# Refining a minibinder against a Serendipita vermifera nucleotidyltransferase family protein

The target is a nucleotidyltransferase family protein from Serendipita vermifera MAFF 305830, possibly just one domain of it.

Target sequence: MSGPSYNSILTAAGNIIEALKGVGETWCCLIGGLAVNLLGVSHYVADIDILVLRPQMDKETVQDALVYRWPYNFSLETPLTPGADFMKLFYHIPRTNHKIKVDLLFSTELDLEIPYGLQAGHFVYSGNLPLAPLYFVLYHKLMGWDIRISSPENWKRSKASQIDAPDIISLCVIAARESLIPLSKSHLGREYLYNFHSRVEAFVSWYGDDARRLFRRIGFPV

Starting binder: MVTKEDFDRYVAEVSATLDPEALATFLLLLKPIPQRFGPSTEEEEENTRELMVSRGDHLVRLMA

A model of the two together, with the target as the first chain:
């Protein structure tokens, strides 16, 4: 039994974003693996990750509203982790038995380090799909890499080396090809830019001079 | 199934086709992050090599 087709995942992403607008959350964009993929990096997409900027409701309320309004397309499931205080949101692909996990990430979650100045006007479009700009996707891949490479768990370090680092390198190649300079965005504050630079330094310290040269090509003073 | 020998041959063959800047980026992508803990099984290493070949091929296409 194969998973959902790539085109059905793209259709689902669009439908989910329109549903979010329907319940009042209009500043939504794709992030994570699907955004990495739509920016040009070939890798498997398992989940749909959506950033909700300036949310009008808390996450639980949004999830409940989606299920209430479209009960044939959205469902909530209890996580396997006992005692977890979150519910898993799924989108059921019409006319199939496939469902795909939907992760809603809210800009009010401080540990996500969402830049204060990021607004809907900064989204980049792949067709009709809004994506976070490349700098955001790159920043969060660097953040995820740093967390996982430091983990005592072997599978997390393996993900950092086998998924995150190749994604980071590929995003840098795309940025260089498209003459995108992550640090030049006028809406980014000095603290965010400092943190971005620090995350690049951490990556370069592990990967050496070839990584340093690659990040220099896209404007990092490393 | 990608053995260590298959992987080494792959790296050598692709490296021979790349200019110096593309080669440095290709080798960077294939460079494993240092593992500080425990040995891996042969199956895990084969799966890693298969993934790295796939990612390497894609990167070469991006750089073209």
């Amino acid at each position: 039994m194969s998973g959902p087709s790539y085109n059905s995942i793209l259709t689902a992403a669009g439908n989910i974003i329109e549903a979010l607008k329907g319940v009042g959350e209009t500043w939504c964009c794709l992030i994570g693996g699907l955004a990495v993929n739509l920016l040009g990096v070939s890798h498997y997409v398992a989940d749909i990750d959506i950033l909700v900027l300036r949310p009008q409701m808390d996450k639980e309320t949004v999830q409940d509203a989606l299920v209430y309004r479209w009960p044939y397309n959205f469902s909530l499931e209890t996580p396997l982790t006992p005692g977890a205080d979150f519910m898993k949101l799924f989108y059921h692909i019409p006319r199939t038995n496939h469902k795909i996990k939907v992760d809603l990430l809210f800009s009010t979650e401080l540990d996500l380090e969402i830049p204060y100045g990021l607004q809907a006007g900064h989204f980049v479009y792949s067709g009709n799909l809004p994506l976070a700009p490349l700098y955001f996707v790159l920043y969060h891949k660097l953040m995820g890499w740093d967390i996982r490479i430091s983990s005592p768990e072997n599978w997390k370090r393996s993900k950092a080396s086998q998924i995150d680092a190749p994604d980071i390198i590929s995003l840098c190649v795309i940025a260089a090809r498209e003459s995108l300079i992550p640090l030049s965005k006028s809406h980014l504050g000095r603290e965010y830019l400092y943190n971005f630079h620090s995350r690049v330094e951490a990556f370069v310290s592990w990967y050496g001079d070839d990584a340093r040269r690659l990040f220099r090509r896209i404007g990092f003073p490393v | 199934m990608v053995t260590k020998e298959d992987f080494d041959r792959y790296v050598a063959e692709v490296s021979a086709t790349l200019d110096p800047e593309a080669l440095a980026t290709f080798l960077l992508l294939l460079k494993p992050i240092p593992q500080r803990f425990g040995p891996s099984t042969e199956e895990e290493e084969e799966n890693t090599r298969e993934l790295m070949v796939s990612r390497g091929d894609h990167l070469v296409r991006l750089m073209a």

All structures and binding effects here are model predictions, and experiments might show something different.

## Helix 2 and the loop that follows it

What happens when the binder takes K31->I, P34->F and T48->Y together? K31 rests on the target's Y207 and hydrogen-bonds to its backbone, P34 lies against the target's W206, and T48 hydrogen-bonds to the target's Q162. The combination is predicted to be very damaging, so the starting design remains the running best. No reliable bound arrangement emerges. Lost polar contacts or added bulk could each be responsible.

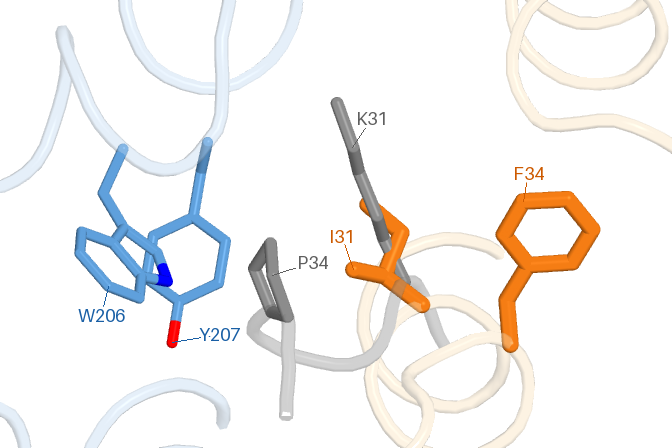
K31->I and P34->F near the target's W206 and Y207, with old side chains gray, new ones orange and target residues blue. Throughout, dashed lines are the polar contacts of just the one model drawn; some don't hold up in repeat predictions, and the text doesn't count them.

How does the binder fare with I33->W and H58->N? I33 touches the target's S161, while H58, in helix 3, sits against the target's V41 and S42 and hydrogen-bonds to the backbone of G40 and S42. The modelled interaction gets stronger, and this variant becomes the running best. W33 lies on the target's Q162 and P166, with a backbone hydrogen bond to Q162. N58 keeps histidine's contacts and adds a further hydrogen bond to S42. The binder's P32 also comes into contact, although T48 loses its hydrogen bond. Either change could account for the gain.

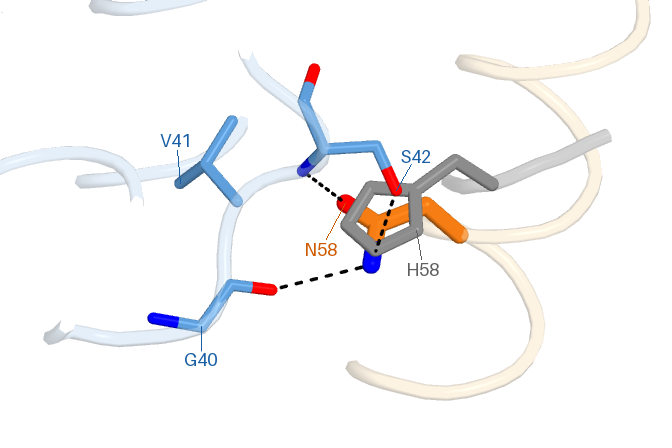
H58->N beside the target's G40, V41 and S42.

What about W33->I with F37->P? W33 covers the target's Q162 and P166, and the loop residue F37 reaches the target's I149, N154 and R157, with a backbone hydrogen bond to S158. The result is a large predicted loss, and the variant cannot be placed with confidence. Removing both aromatic side chains may take away too much contact surface.

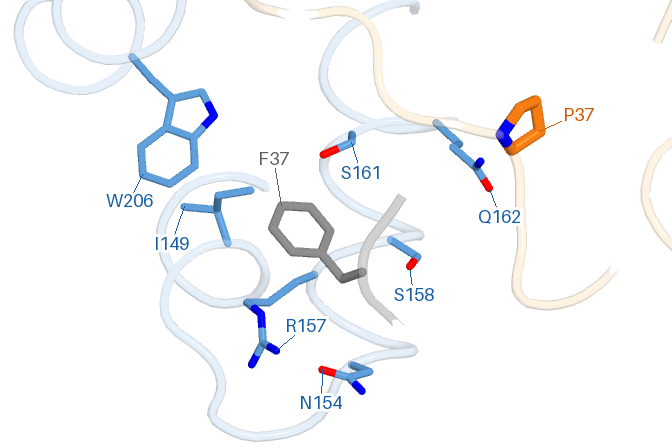
F37->P near the target's I149, N154, R157 and S158.

Where do Q35->L and L59->M lead? Q35 only grazes the target's S161, Q162, W206 and Y207, whereas L59 sits on the target's S170 and V173. The pair is predicted to be strongly deleterious, leaving no dependable model of the complex. Methionine may fit less well than branched leucine, or position 35 may prefer a polar group.

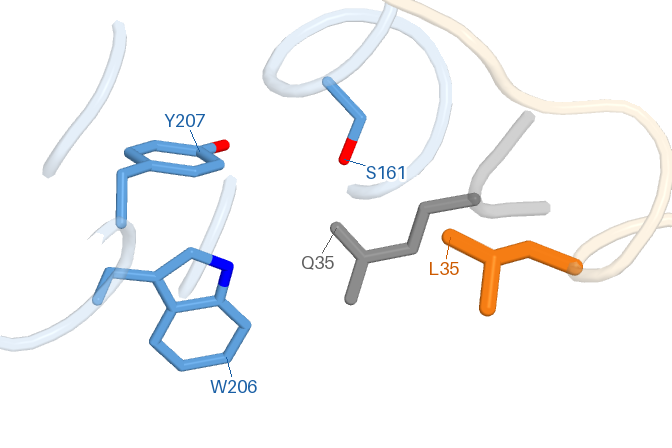
Q35->L near the target's S161, W206 and Y207.

What follows from L27->K, W33->I and Q35->N? L27 has no lasting contact with the target, W33 lies on the target's Q162 and P166, and Q35 brushes the area around its S161. The set is predicted to be neutral, and the running best stands. K27 stays clear of the target, I33 meets its S161 and Y207, and N35 meets its W206. The binder's P32 loses its contacts while L28, P34 and L51 gain some, so the differences may cancel.

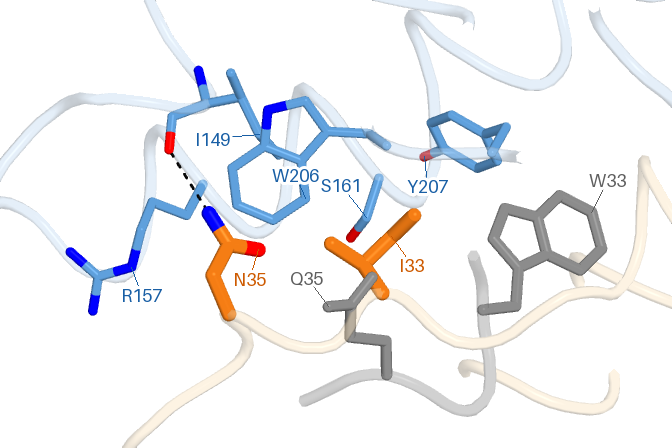
W33->I and Q35->N near the target's S161, W206 and Y207.

What does F37->P do alone, replacing the ring that lies along the target's I149, N154 and R157? The modelled interaction gets weaker, and the change is set aside. P37 makes no steady contact, and the binder's P32 also leaves the target. Proline probably cannot replace phenylalanine's reach in this setting.

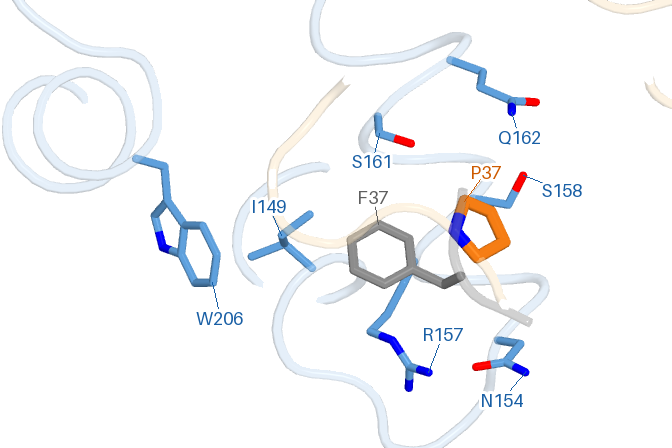
F37->P beside the target's I149, N154 and R157.

## Both helices around the target's P166

How do P32->V, F37->P and S54->E work together? P32 touches the target's S161, A165 and Y207, F37 occupies the patch around the target's N154 and R157, and S54 skims the target's S42. The combination is predicted to be advantageous and becomes the running best. V32 nestles among the target's A165, P166, I169 and Y207, and E54 hydrogen-bonds to its S42, while P37 makes only glancing contact. Valine suits this largely nonpolar surface, and glutamate reaches farther than serine. Since F37->P alone is a predicted loss, the benefit probably comes from one or both of its companions.

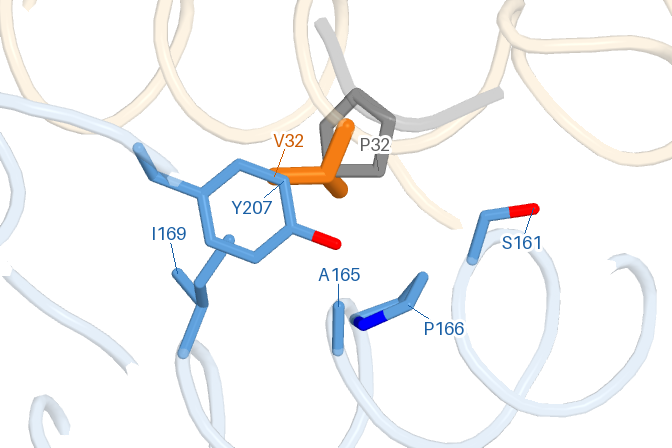
P32->V among the target's S161, A165, P166, I169 and Y207.

What is the effect of K31->E, P37->G and R55->F? K31 hydrogen-bonds to the backbone of the target's Y207, and P37 grazes the target's N154 and S158. R55 forms a salt bridge with the target's D167 and also contacts its S42 and P166. This variant is a predicted loss and is dropped. E31 sits near the target's like-charged D210, G37 has no stable contact, and F55 lies on the target's H43, I163 and P166 without the salt bridge. A poorer match to these aspartates is a plausible cause.

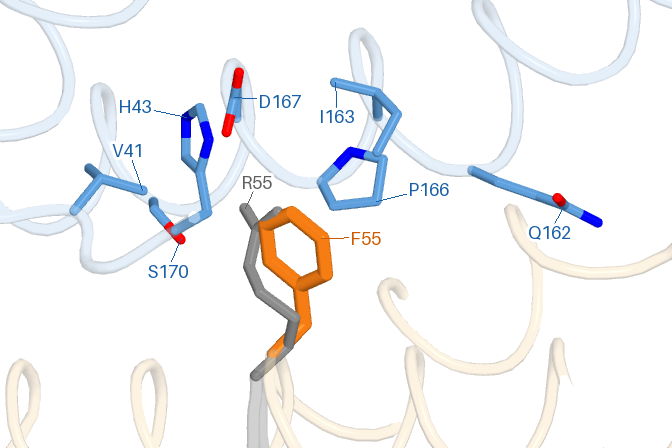
R55->F near the target's H43, I163, P166 and D167.

How much does L59->G matter, given that L59 now rests on the target's I169 and V173? It is predicted to be severely damaging, and no credible binding position is found. Glycine removes the nonpolar side chain and tends to loosen helices, so both the contact and helix 3 itself may suffer.

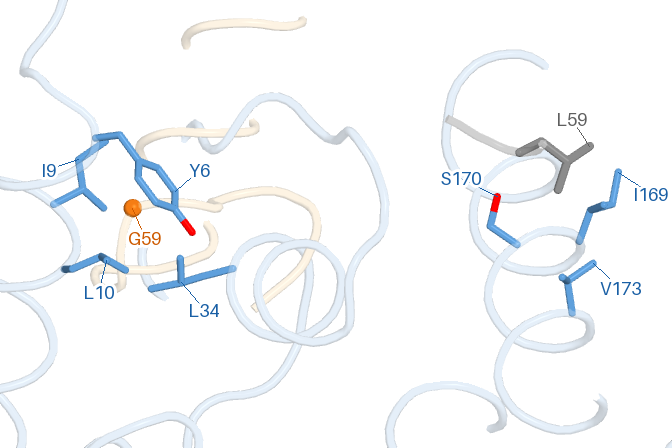
L59->G near the target's I169, S170 and V173.

What does W33->I do by itself, with W33 still against the target's Q162 and P166? It is predicted to be beneficial, giving a new running best. I33 keeps the contact with P166. The binder's T25, L29 and P37 pick up the target's L214, I169 and R157, respectively, while L59 leaves I169. With V32 next door, the smaller side chain may let helix 2 settle better. Earlier variants carrying this change have P32 and show no predicted gain, so context appears to matter.

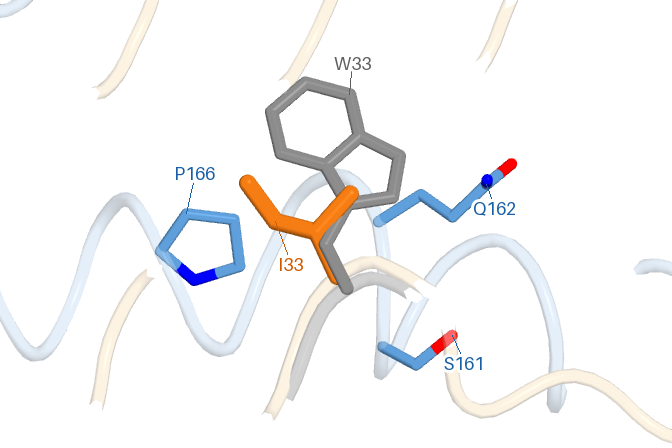
W33->I beside the target's S161, Q162 and P166.

## The surface around the target's I169 and S170

What comes of L29->A with L59->V? L29 covers the target's P166 and I169, and L59 its S170 and V173. A large predicted loss follows, with no trustworthy bound structure. Both replacements are nonpolar but shorter, which suggests that reach matters as well as hydrophobicity.

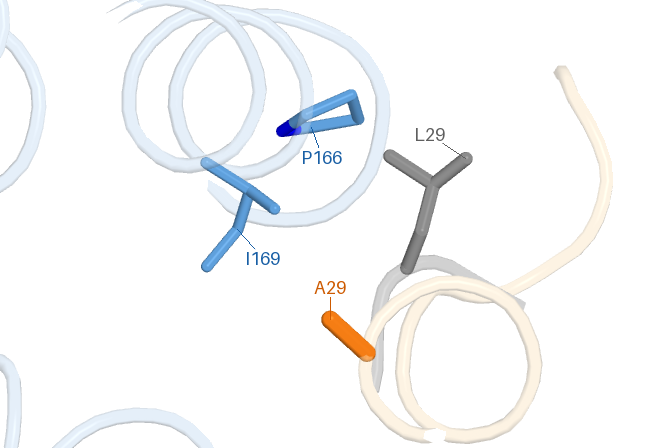
L29->A beside the target's P166 and I169.

How does the interface respond to A24->L, L28->Q and L62->F? A24 hardly meets the target's D210, and L28 lies against its I169, D210 and A211. L62 fits against the target's G40, S170 and I174, with a backbone hydrogen bond to R177. The changes are predicted to be highly deleterious, and the binder's placement becomes uncertain. Polarity at 28 or crowding at 24 or 62 could explain this.

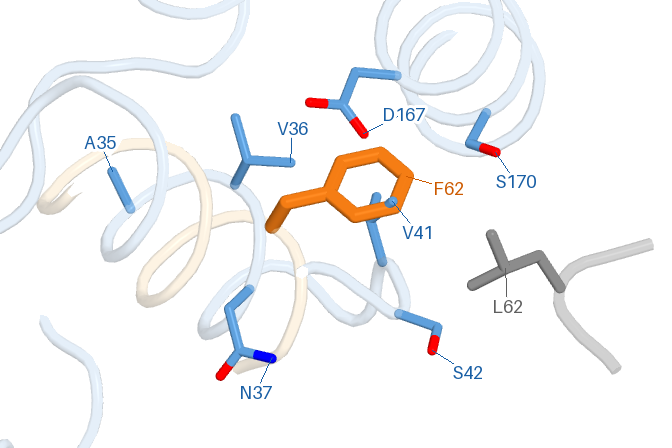
L62->F near the target's V41, S42, D167 and S170.

And T25->I, D57->T and N58->H? T25 touches the target's L214, D57 has no regular partner on the target, and N58 hydrogen-bonds to the backbone of the target's G40 and S42. The trio is predicted to be tolerated, without displacing the running best. I25 keeps the L214 contact, T57 remains unengaged, and H58 merely rests on S42. The hydrogen bonds from the binder's positions 54 and 58 disappear, so they may be dispensable, or offset by L59 regaining the target's I169.

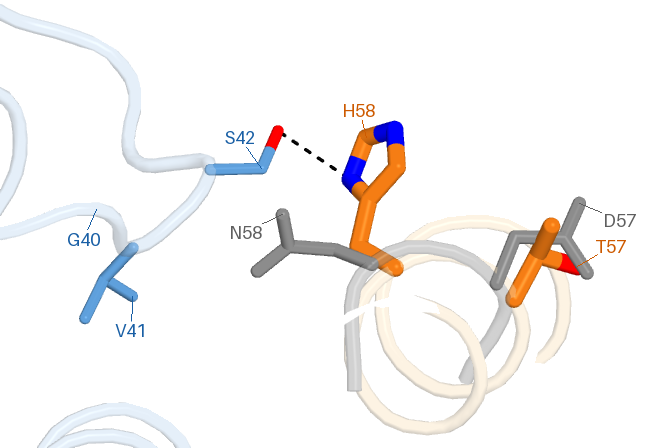
N58->H and D57->T near the target's G40, V41 and S42.

What if the binder takes E54->D and L59->V? E54 hydrogen-bonds to the target's S42, and L59 presses on its S170 and V173. The modelled interaction gets much weaker. The binder shifts, D54 and V59 scarcely reach S42 and S170, and its T25 and L62 lose the target's L214 and G40. As the previous variant tolerates losing E54's hydrogen bond, the shortened side chain at 59 is the likelier cause.

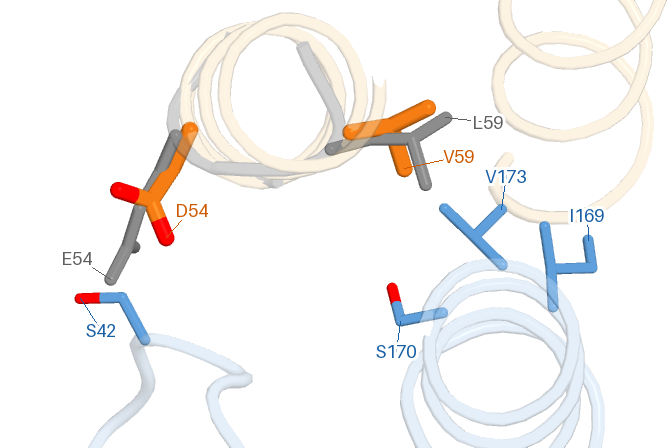
L59->V and E54->D near the target's S42, I169, S170 and V173.

## The loop and the flanking helices

What difference does Q35->N make, now that Q35 has a backbone hydrogen bond with the target's S161? The change is predicted to be neutral and is not carried forward. N35 makes the same bond, which apparently does not depend on the length of the amide side chain.

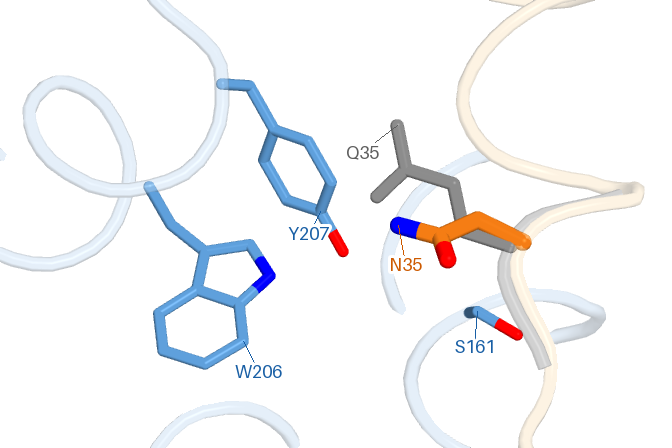
Q35->N near the target's S161, W206 and Y207.

How do L28->N and L62->R fare? L28 sits on the target's I169, D210 and A211, and L62 on its G40, S170 and I174. They bring a steep predicted loss, and no convincing complex forms in the model. Both put polar groups where leucine covers nonpolar surface, and R62 may also be repelled by the target's R177.

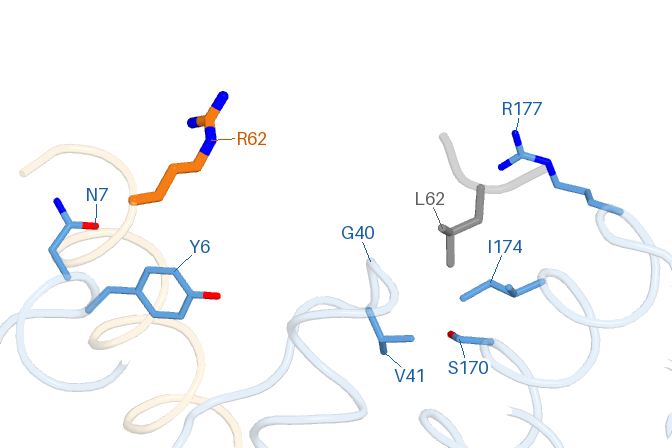
L62->R near the target's G40, S170, I174 and R177.

What results from L28->E, L29->N and P37->A? Both leucines touch the target's I169, with L28 also beside its D210 and L29 on its P166, while P37 meets its N154 and R157. The variant is predicted to be very damaging, and its position on the target is unresolved. Helix 2 probably loses much of its nonpolar face, and E28 could repel D210.

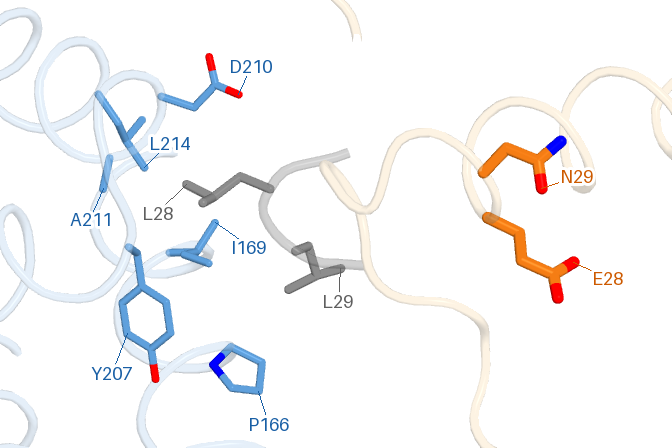
L28->E and L29->N near the target's P166, I169, D210 and A211.

What does T25->I do alone, at the contact with the target's L214? It is predicted to be tolerated, and the running best keeps threonine. I25 touches the target's V173 as well as L214, but the added contact brings no clear predicted gain, for reasons the contacts do not reveal.

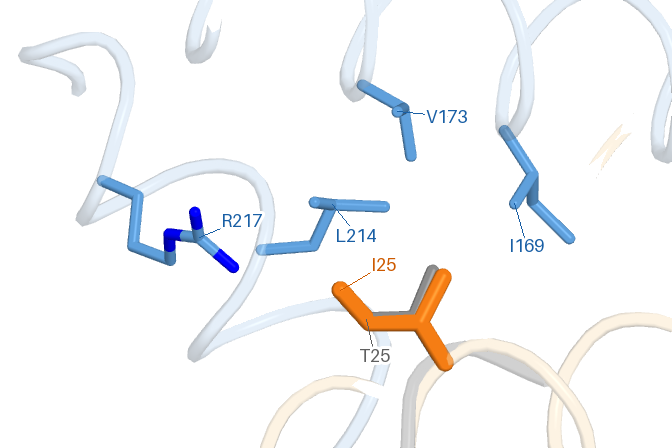
T25->I near the target's V173 and L214.

## The interface as a whole

The best design overall comes from making W33->I alone. It differs from the start by P32->V, F37->P, S54->E and H58->N, and its modelled interaction is much stronger, with a confidently predicted interface.

Final binder: MVTKEDFDRYVAEVSATLDPEALATFLLLLKVIPQRPGPSTEEEEENTRELMVERGDNLVRLMA

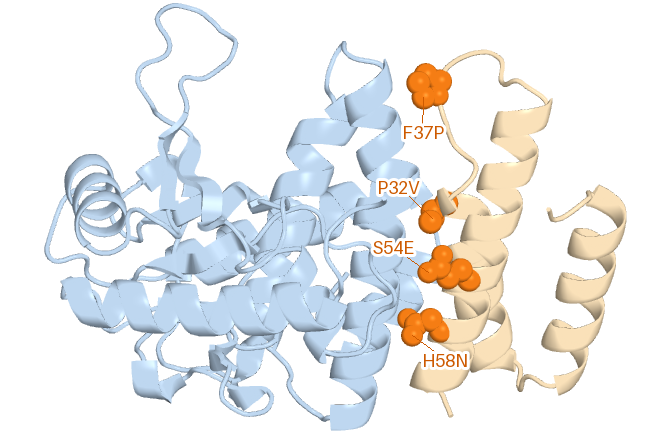
The final complex, with the target pale blue, the binder pale orange and the side chains that differ from the start as orange spheres.

The predictions favor a binder that covers the target's A165, P166, I169, V173 and I174 with well-fitted aliphatic side chains: leucines at 28, 29, 59 and 62, valine at 32 and, alongside that valine, isoleucine at 33. Every variant that replaces one of those leucines is a large predicted loss, although only position 59 is tested alone.

Around this core, the predictions favor keeping R55 opposite the target's D167. The binder's E54 and N58 supply hydrogen bonds around the target's S42 and E21 pairs with the target's R217, but none is individually shown to be necessary. Position 25 accepts threonine or isoleucine, and position 35 either amide. The models argue against shrinking, enlarging or adding polarity to the core leucines, and against placing acidic side chains near the target's D210. They also favor judging positions 33 and 37 together with their neighbors, since the same change can appear in both a predicted gain and a predicted loss.